Engineer: The target is a putative reverse transcriptase-like protein from a viral metagenome: MIIYVDSSLREACYVPSGQEPTITPYPEPVTVNVGEYKAVILALEWAENRQLEEVEFLTDSQLVINQVSGKWQCKKAHLLPYRDKVRDILLRVSFIPNYTWSLDWIERGRNLAGKVLE

The starting nanobody is: QVQLQESGGGLVQAGGSLRLSCAASGQIFNLFLAGWFRQAPGKEREFVALIYRDGGSTYYADSVQGRFTISRDNAETTVYLQMNSLKPEDTAVYYCAAGTRLGSPNANRYAYWGQGTQVTVSS

Co-folded model of the target and the binder:
């Protein structure tokens, strides 16, 4: 299953392939990077709660991908809890047999979740 | 192309310590995850420890938590496993692994593997 993920300053969106978008408003507006992290975390938690075994999560945030991988240092303290949450979820599901999750980058023009938020 | 070379294995008495090293060479700048796995005779390969490229997050299997420490050098070319308070049940072939993709850090996500180094813990 592919899950597209994007954020605006006011709401998260994730779009599981072949399903309707989920839009979750934030209680307060967020910064761009906090929004990108929150939307990824919501999608990961949704897939975990549904016990989905084979999932590819796609985001157009290079910052999320590169900070979670460690290719970029996460120097801003307020982003560290989000990065660590993504790492913790990905690690937790690795102990479940047959789970194969990936978190990958997709260009903005191909992100179906971004089109929903437009 | 990435090559991984383990070293530091050997025979040690229970309660002793060993330090394993894994040297990476080749096109290493795409490696995001490094880890150690082990396989005892007649058992499946099991996860031991994981470190992210930035060194900022580490994770351990419950069976080694508090006894083993994963680390890496500043050049990001070598990953270490410091094994303290060794027990006979730690006897296994230890494999270094490295991955290029984000995802669940299971064996299917590691594209590169070393040949393994034997660790034997005698009682």
């Amino acid at each position: 299953m592919i899950i597209y993920v994007d954020s605006s300053l006011r709401e998260a969106c994730y779009v599981p392939s072949g399903q309707e978008p989920t839009i979750t408003p934030y209680p307060e507006p967020v910064t761009v990077n906090v929004g990108e992290y929150k939307a990824v975390i919501l999608a990961l938690e949704w897939a975990e709660n549904r016990q989905l075994e084979e999932v590819e999560f796609l985001t157009d945030s290079q910052l999320v991908i590169n900070q979670v991988s460690g290719k970029w240092q996460c120097k801003k303290a307020h982003l560290l809890p989000y990065r660590d949450k993504v790492r913790d979820i990905l690690l937790r599901v690795s102990f479940i047999p047959n789970y194969t999750w990936s978190l990958d980058w997709i260009e903005r023009g191909r992100n179906l979740a971004g089109k929903v938020l437009e | 192309q990435v090559q991984l070379q383990e070293s530091g294995g050997g025979l040690v008495q229970a309660g002793g310590s060993l330090r394993l090293s894994c040297a990476a060479s080749g096109q290493i700048f795409n490696l995001f995850l490094a880890g150690w796995f082990r396989q005892a005779p007649g058992k499946e390969r099991e996860f031991v420890a994981l470190i992210y490229r930035d060194g900022g997050s580490t994770y351990y299997a419950d069976s080694v938590q508090g006894r083993f420490t994963i680390s890496r050098d500043n050049a990001e070319t070598t990953v270490y496993l410091q094994m303290n308070s060794l027990k006979p049940e730690d006897t296994a072939v230890y494999y270094c692994a490295a991955g290029t993709r984000l995802g669940s850090p299971n064996a299917n996500r590691y594209a590169y593997w070393g040949q393994g180094t034997q660790v034997t813990v005698s009682s």

How does it sit?

Analyst: The structures and binding changes here are computed predictions, not measurements. Numbering is sequential along each chain. In CDR2, D54 forms salt bridges with target R83 and R87. In CDR3, L102 and S104 pair backbones with target strand residues L103 and W101, while R101 forms a salt bridge with target D104.

Engineer: What does D54T/G56N do?

Analyst: D54 pairs with those arginines, and G56 grazes target R87. The variant ranks lower. Its pose is uncertain, but losing the negative charge may matter.

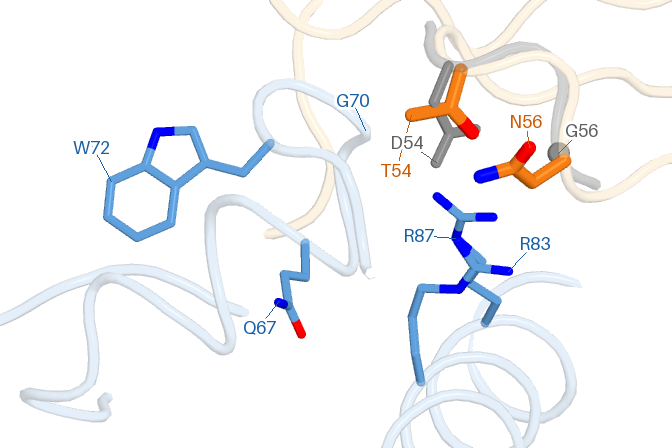
D54T/G56N near target R83 and R87, with old side chains gray, new ones orange and target residues blue. Only one of the repeated predictions is pictured each time, with dashes for its possible hydrogen bonds; the text goes by what most predictions agree on, which may be fewer bonds.

Engineer: And L50M/D54W?

Analyst: L50 skims target L91, and D54 holds the salt bridges. This is predicted to weaken binding. No reliable pose emerges, though tryptophan cannot replace aspartate's charge.

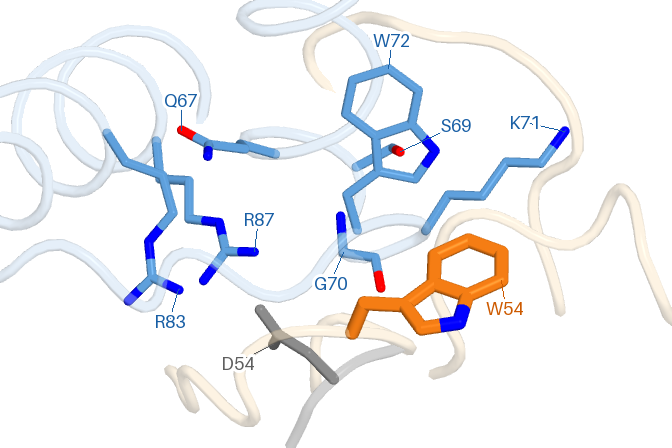
D54W overlaid on the parent's pose, near target G70, R83 and R87.

Engineer: What about Y59L alone?

Analyst: Y59 rests against target L91 and F95. The ranking is essentially unchanged, so the parent, our running best, stays. Leucine may suit that hydrophobic patch too, but its placement is unresolved.

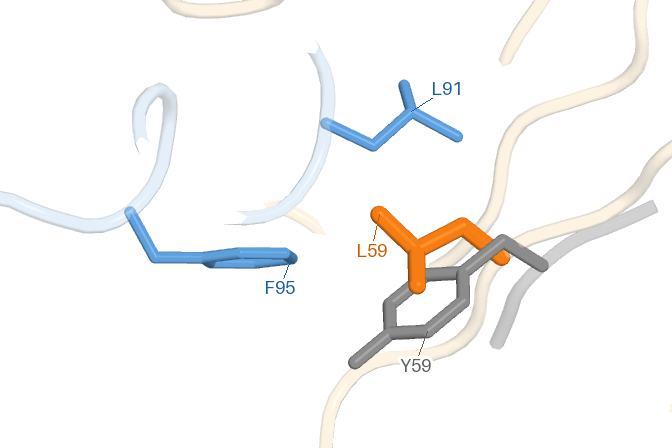
Y59L beside target L91 and F95.

Engineer: How does Y52H/D54S fare?

Analyst: Y52 touches target V68, S69 and R87, beside D54's salt bridges. The modelled interface deteriorates. Without a dependable pose, lost packing and lost charge are both possible causes.

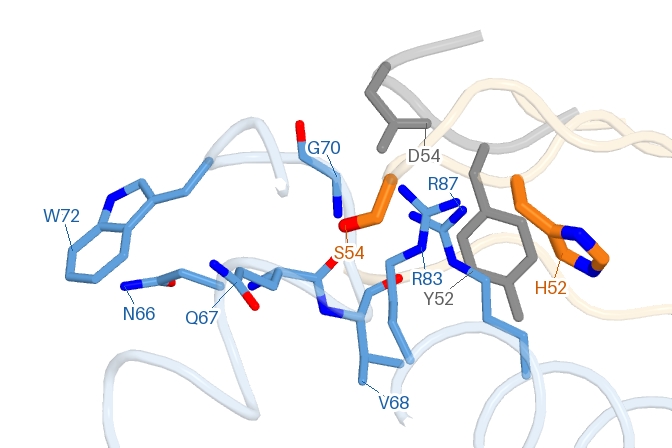
Y52H/D54S overlaid on the parent's pose, near target V68, R83 and R87.

Engineer: What happens with S104T?

Analyst: S104 touches target V93 and S94 and hydrogen-bonds to the W101 backbone. The edit is predicted to strengthen binding and is kept. Threonine preserves those bonds and lies against target L90, S94 and W101, while binder Y59 gains a hydrogen bond to target D88. The added methyl probably improves packing without sacrificing the hydroxyl.

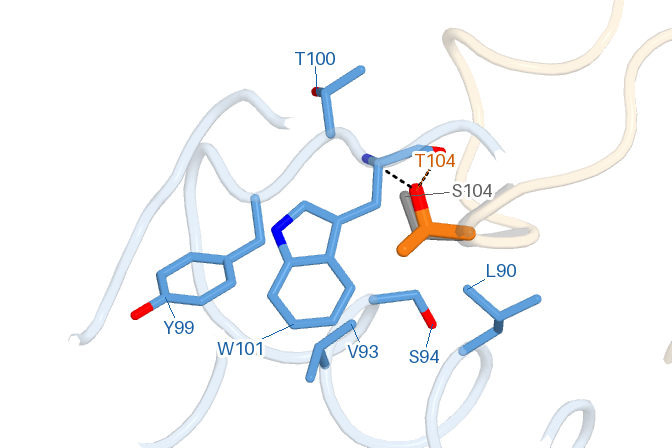
S104T among target L90, S94 and W101.

Engineer: And T104I/N106H on that parent?

Analyst: T104 bonds to target W101; N106 touches target S94 and bonds to the Y99 backbone. The pair ranks lower. I104 now meets target S102, H106 retains only target S94, and their hydrogen bonds vanish. Binder L102's backbone pairing and R101's salt bridge also go, suggesting that CDR3 slips off the strand.

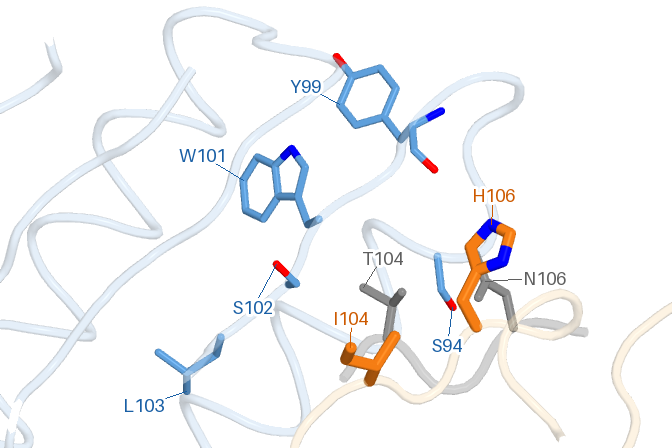
T104I/N106H near target S94, W101 and S102, with the parent overlaid on the new pose.

Engineer: What of D54A/G103R/P105L?

Analyst: D54 pairs with the target arginines, G103 lies lightly along the target strand, and P105 touches target L91 and S94. The modelled interface deteriorates sharply. The pose is unclear; lost charge or a crowded CDR3 could contribute.

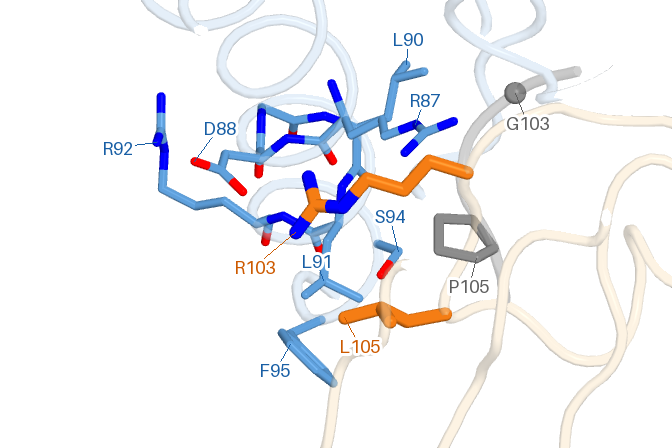
G103R/P105L overlaid on the parent's pose, near target L90, L91 and S94.

Engineer: And L50V/Y52D?

Analyst: L50 skims target L91, and Y52 meets target V68, S69 and R87. This ranks far lower, with no trustworthy pose. Removing the ring may cost packing that an acid cannot replace, even near an arginine.

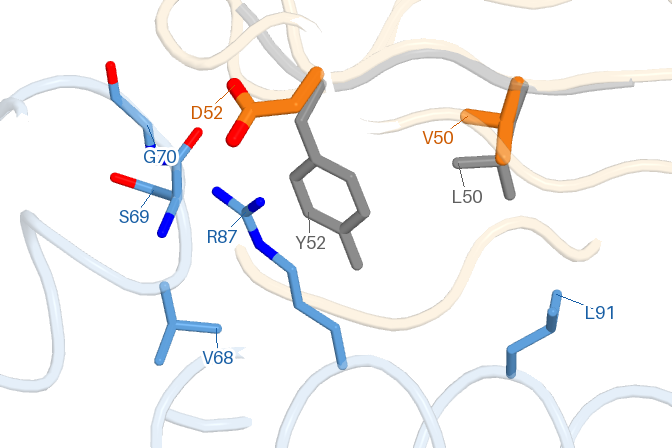
L50V/Y52D overlaid on the parent's pose, near target V68, R87 and L91.

Engineer: How about N30Q/N106H/N108T?

Analyst: N30 grazes target K71, while N106 and N108 hydrogen-bond to target Y99 and T100, respectively. The edits are predicted to weaken binding. Q30 and T108 make no lasting contact, and H106 leans on target T100. The lost bonds may outweigh binder R101's new salt bridge to target E56.

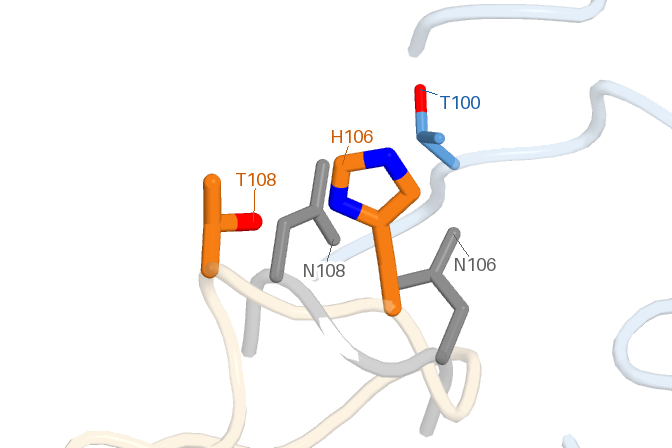
N106H/N108T near target T100, with the parent overlaid on the new pose.

Engineer: What does L50Y/D54N/R109K give?

Analyst: L50 borders target L91, D54 pairs with the target arginines, and R109 bonds to target W101's backbone. The variant ranks much lower and cannot be placed reliably. Asparagine keeps aspartate's shape without its charge, hinting that charge matters, though the other edits confound this.

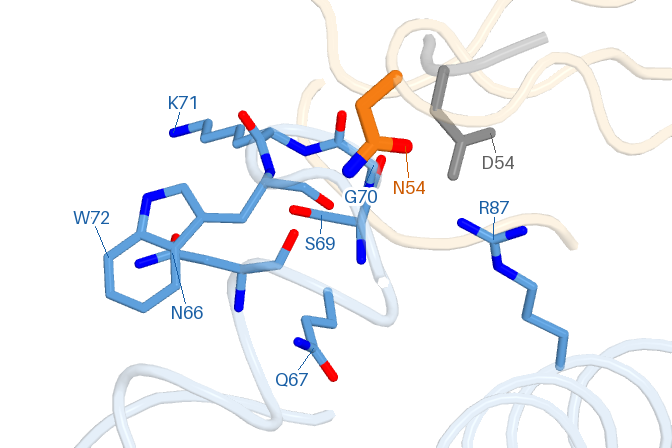
D54N overlaid on the parent's pose, near target G70 and R87.

Engineer: And F32I/G56D?

Analyst: F32 touches target S69 and K71; G56 has no persistent contact in this parent. The modelled interface improves greatly, and both edits carry forward. I32 keeps the same partners, while D56 adds a salt bridge to target R83. Another acid at this basic patch is a plausible explanation, but neither edit is tested alone.

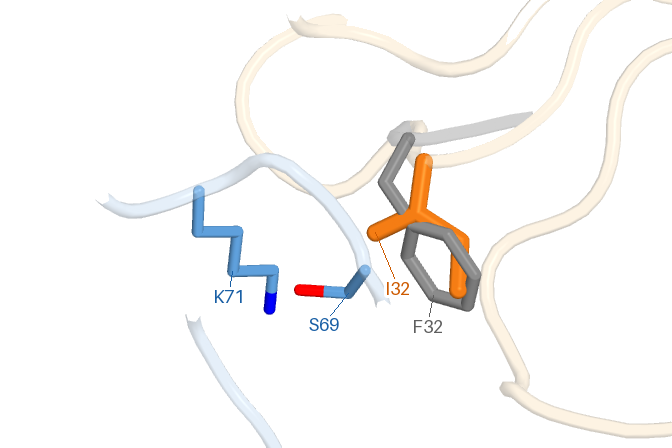
F32I beside target S69 and K71.

Engineer: What follows from L50G/S57N/T104V?

Analyst: L50 skims target L91, S57 bonds to target R87, and T104 bonds to target W101. This is predicted to weaken binding considerably. N57 adds hydrogen bonds to target R83 and D84, but G50 loses contact, and V104 keeps the backbone pairing without the hydroxyl's bond. That loss, or a cavity at binder position 50, may outweigh the gains.

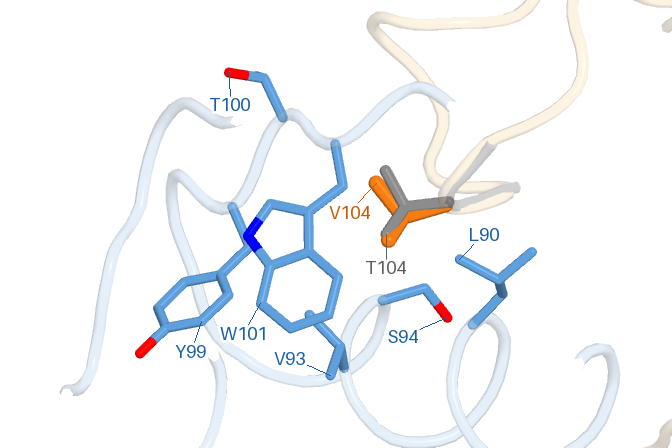
T104V among target V93, S94 and W101.

Engineer: And D56G/R101H/N106L?

Analyst: D56 and R101 form salt bridges with target R83 and D104, and N106 bonds to target Y99. The design ranks lower. G56 and H101 merely brush the target, and L106 has no stable contact, so the lost polar pairings are the likely cost.

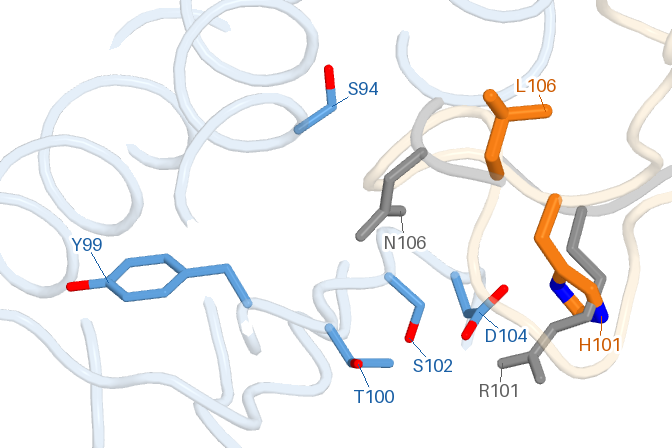
R101H/N106L near target S94, Y99 and D104.

Engineer: What about D56L/R101N/G103R?

Analyst: D56 and R101 hold those same bridges, and G103 lies by the target strand. The modelled interface deteriorates markedly, leaving the pose unsettled. Both charges are removed, and arginine may not fit where glycine sits.

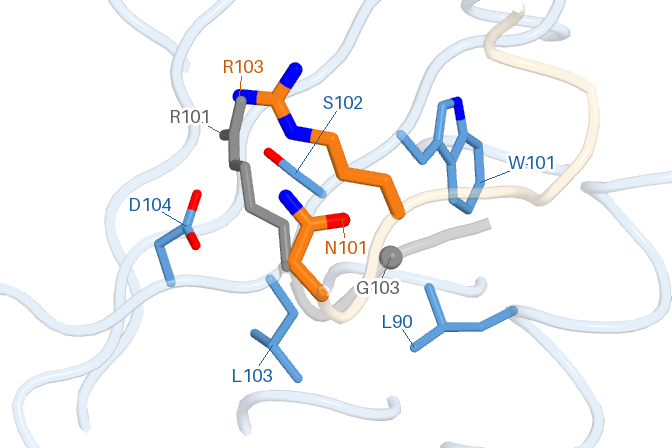
R101N/G103R near target W101, L103 and D104.

Engineer: How does L50I/Y59I/T104S do?

Analyst: L50 grazes target L91, Y59 contacts target R87, D88 and L91, and T104 nestles by target L90 and W101. It ranks far lower. Both isoleucines touch target L91, but the bond to target D88 goes, and S104 loses packing and the side-chain bond to target W101. Those losses probably outweigh the new contacts.

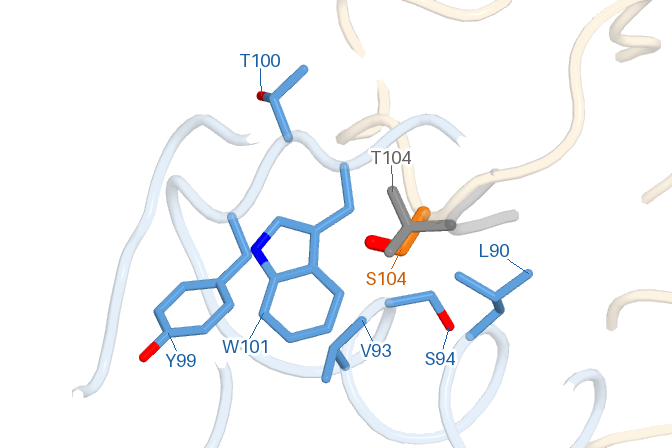
T104S among target L90, V93 and W101.

Engineer: And N30S/S57T/N108E?

Analyst: N30 and N108 only brush target K71 and T100 in this parent, while S57 bonds to target R87. The trial is predicted to strengthen binding and becomes the parent. S30 and T57 keep their predecessors' contacts, and E108 hydrogen-bonds to target T100. That bond may help, but some packing disappears elsewhere, so the contacts explain the gain only partly.

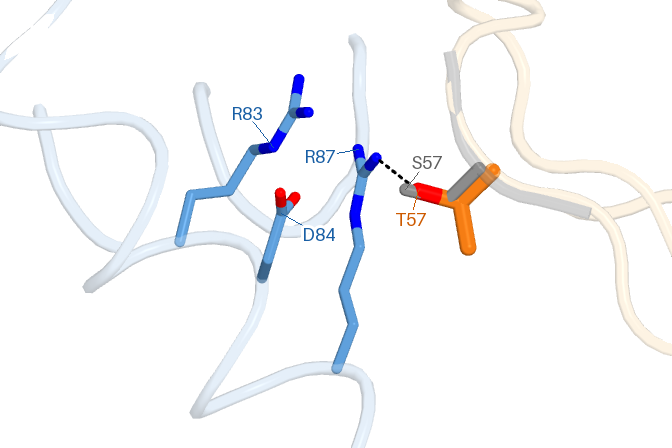
S57T near target R83, D84 and R87.

Engineer: What does Y52F/P105M/N106G do?

Analyst: Y52 rests on target R87, P105 touches target L90, L91 and S94, and N106 bonds to target Y99. The modelled interface improves, and the edits are kept. F52 stays against target R87. M105 contacts both target leucines, and its backbone bonds to target S94. G106 gives up its predecessor's bond, while binder T104 gains target Y99 and T100 but loses L90. A more flexible loop may settle better, though no edit is isolated.

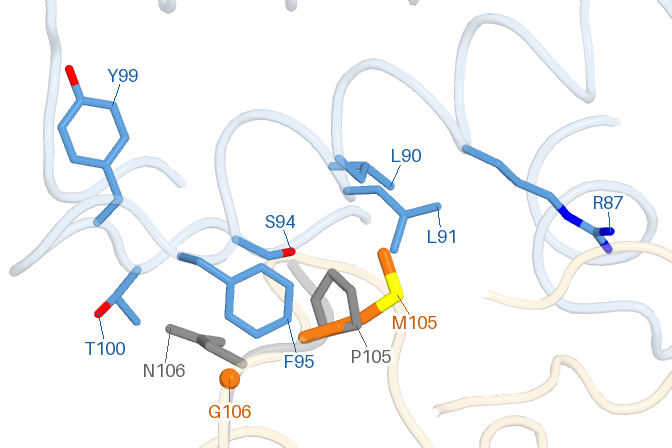
P105M/N106G near target L90, L91, S94 and Y99.

Engineer: Which design ranks highest overall?

Analyst: That one, far above the start, with a confidently predicted interface. It carries N30S/F32I/Y52F/G56D/S57T/S104T/P105M/N106G/N108E: QVQLQESGGGLVQAGGSLRLSCAASGQIFSLILAGWFRQAPGKEREFVALIFRDGDTTYYADSVQGRFTISRDNAETTVYLQMNSLKPEDTAVYYCAAGTRLGTMGAERYAYWGQGTQVTVSS

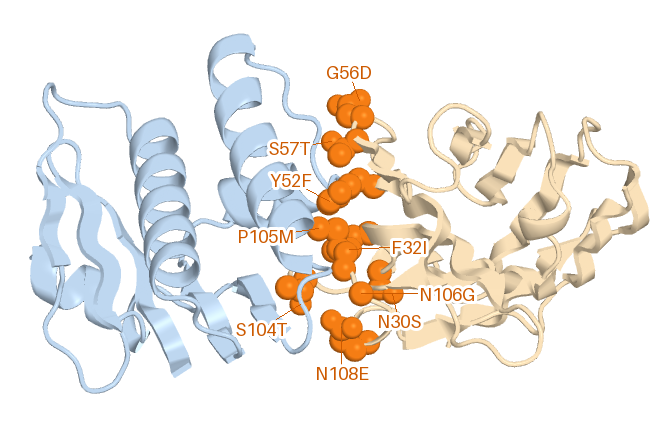
The final complex, with the target pale blue, the binder pale orange and side chains changed from the start as orange spheres.

Engineer: What does this target want from a binder?

Analyst: In CDR2, the predictions favor acids at 54 and 56 facing the target's R83 and R87 patch, with an aromatic ring at 52 and a small hydroxyl-bearing residue at 57 against R87. Hydrophobic side chains at binder 47, 50, 59 and 105 cover target L90, L91 and F95.

In CDR3, they favor backbone pairing with the target strand through L102 and T104, plus R101 opposite target D104. Threonine at binder 104 has the clearest support, offering both a hydroxyl and a methyl.

They disfavor neutralizing binder D54, stripping the ring from 52, replacing G103 with arginine, or removing the salt bridges at 56 and 101. Every variant replacing L50 or T104 also ranks lower. These cautions come from combined edits, so each position's share remains uncertain.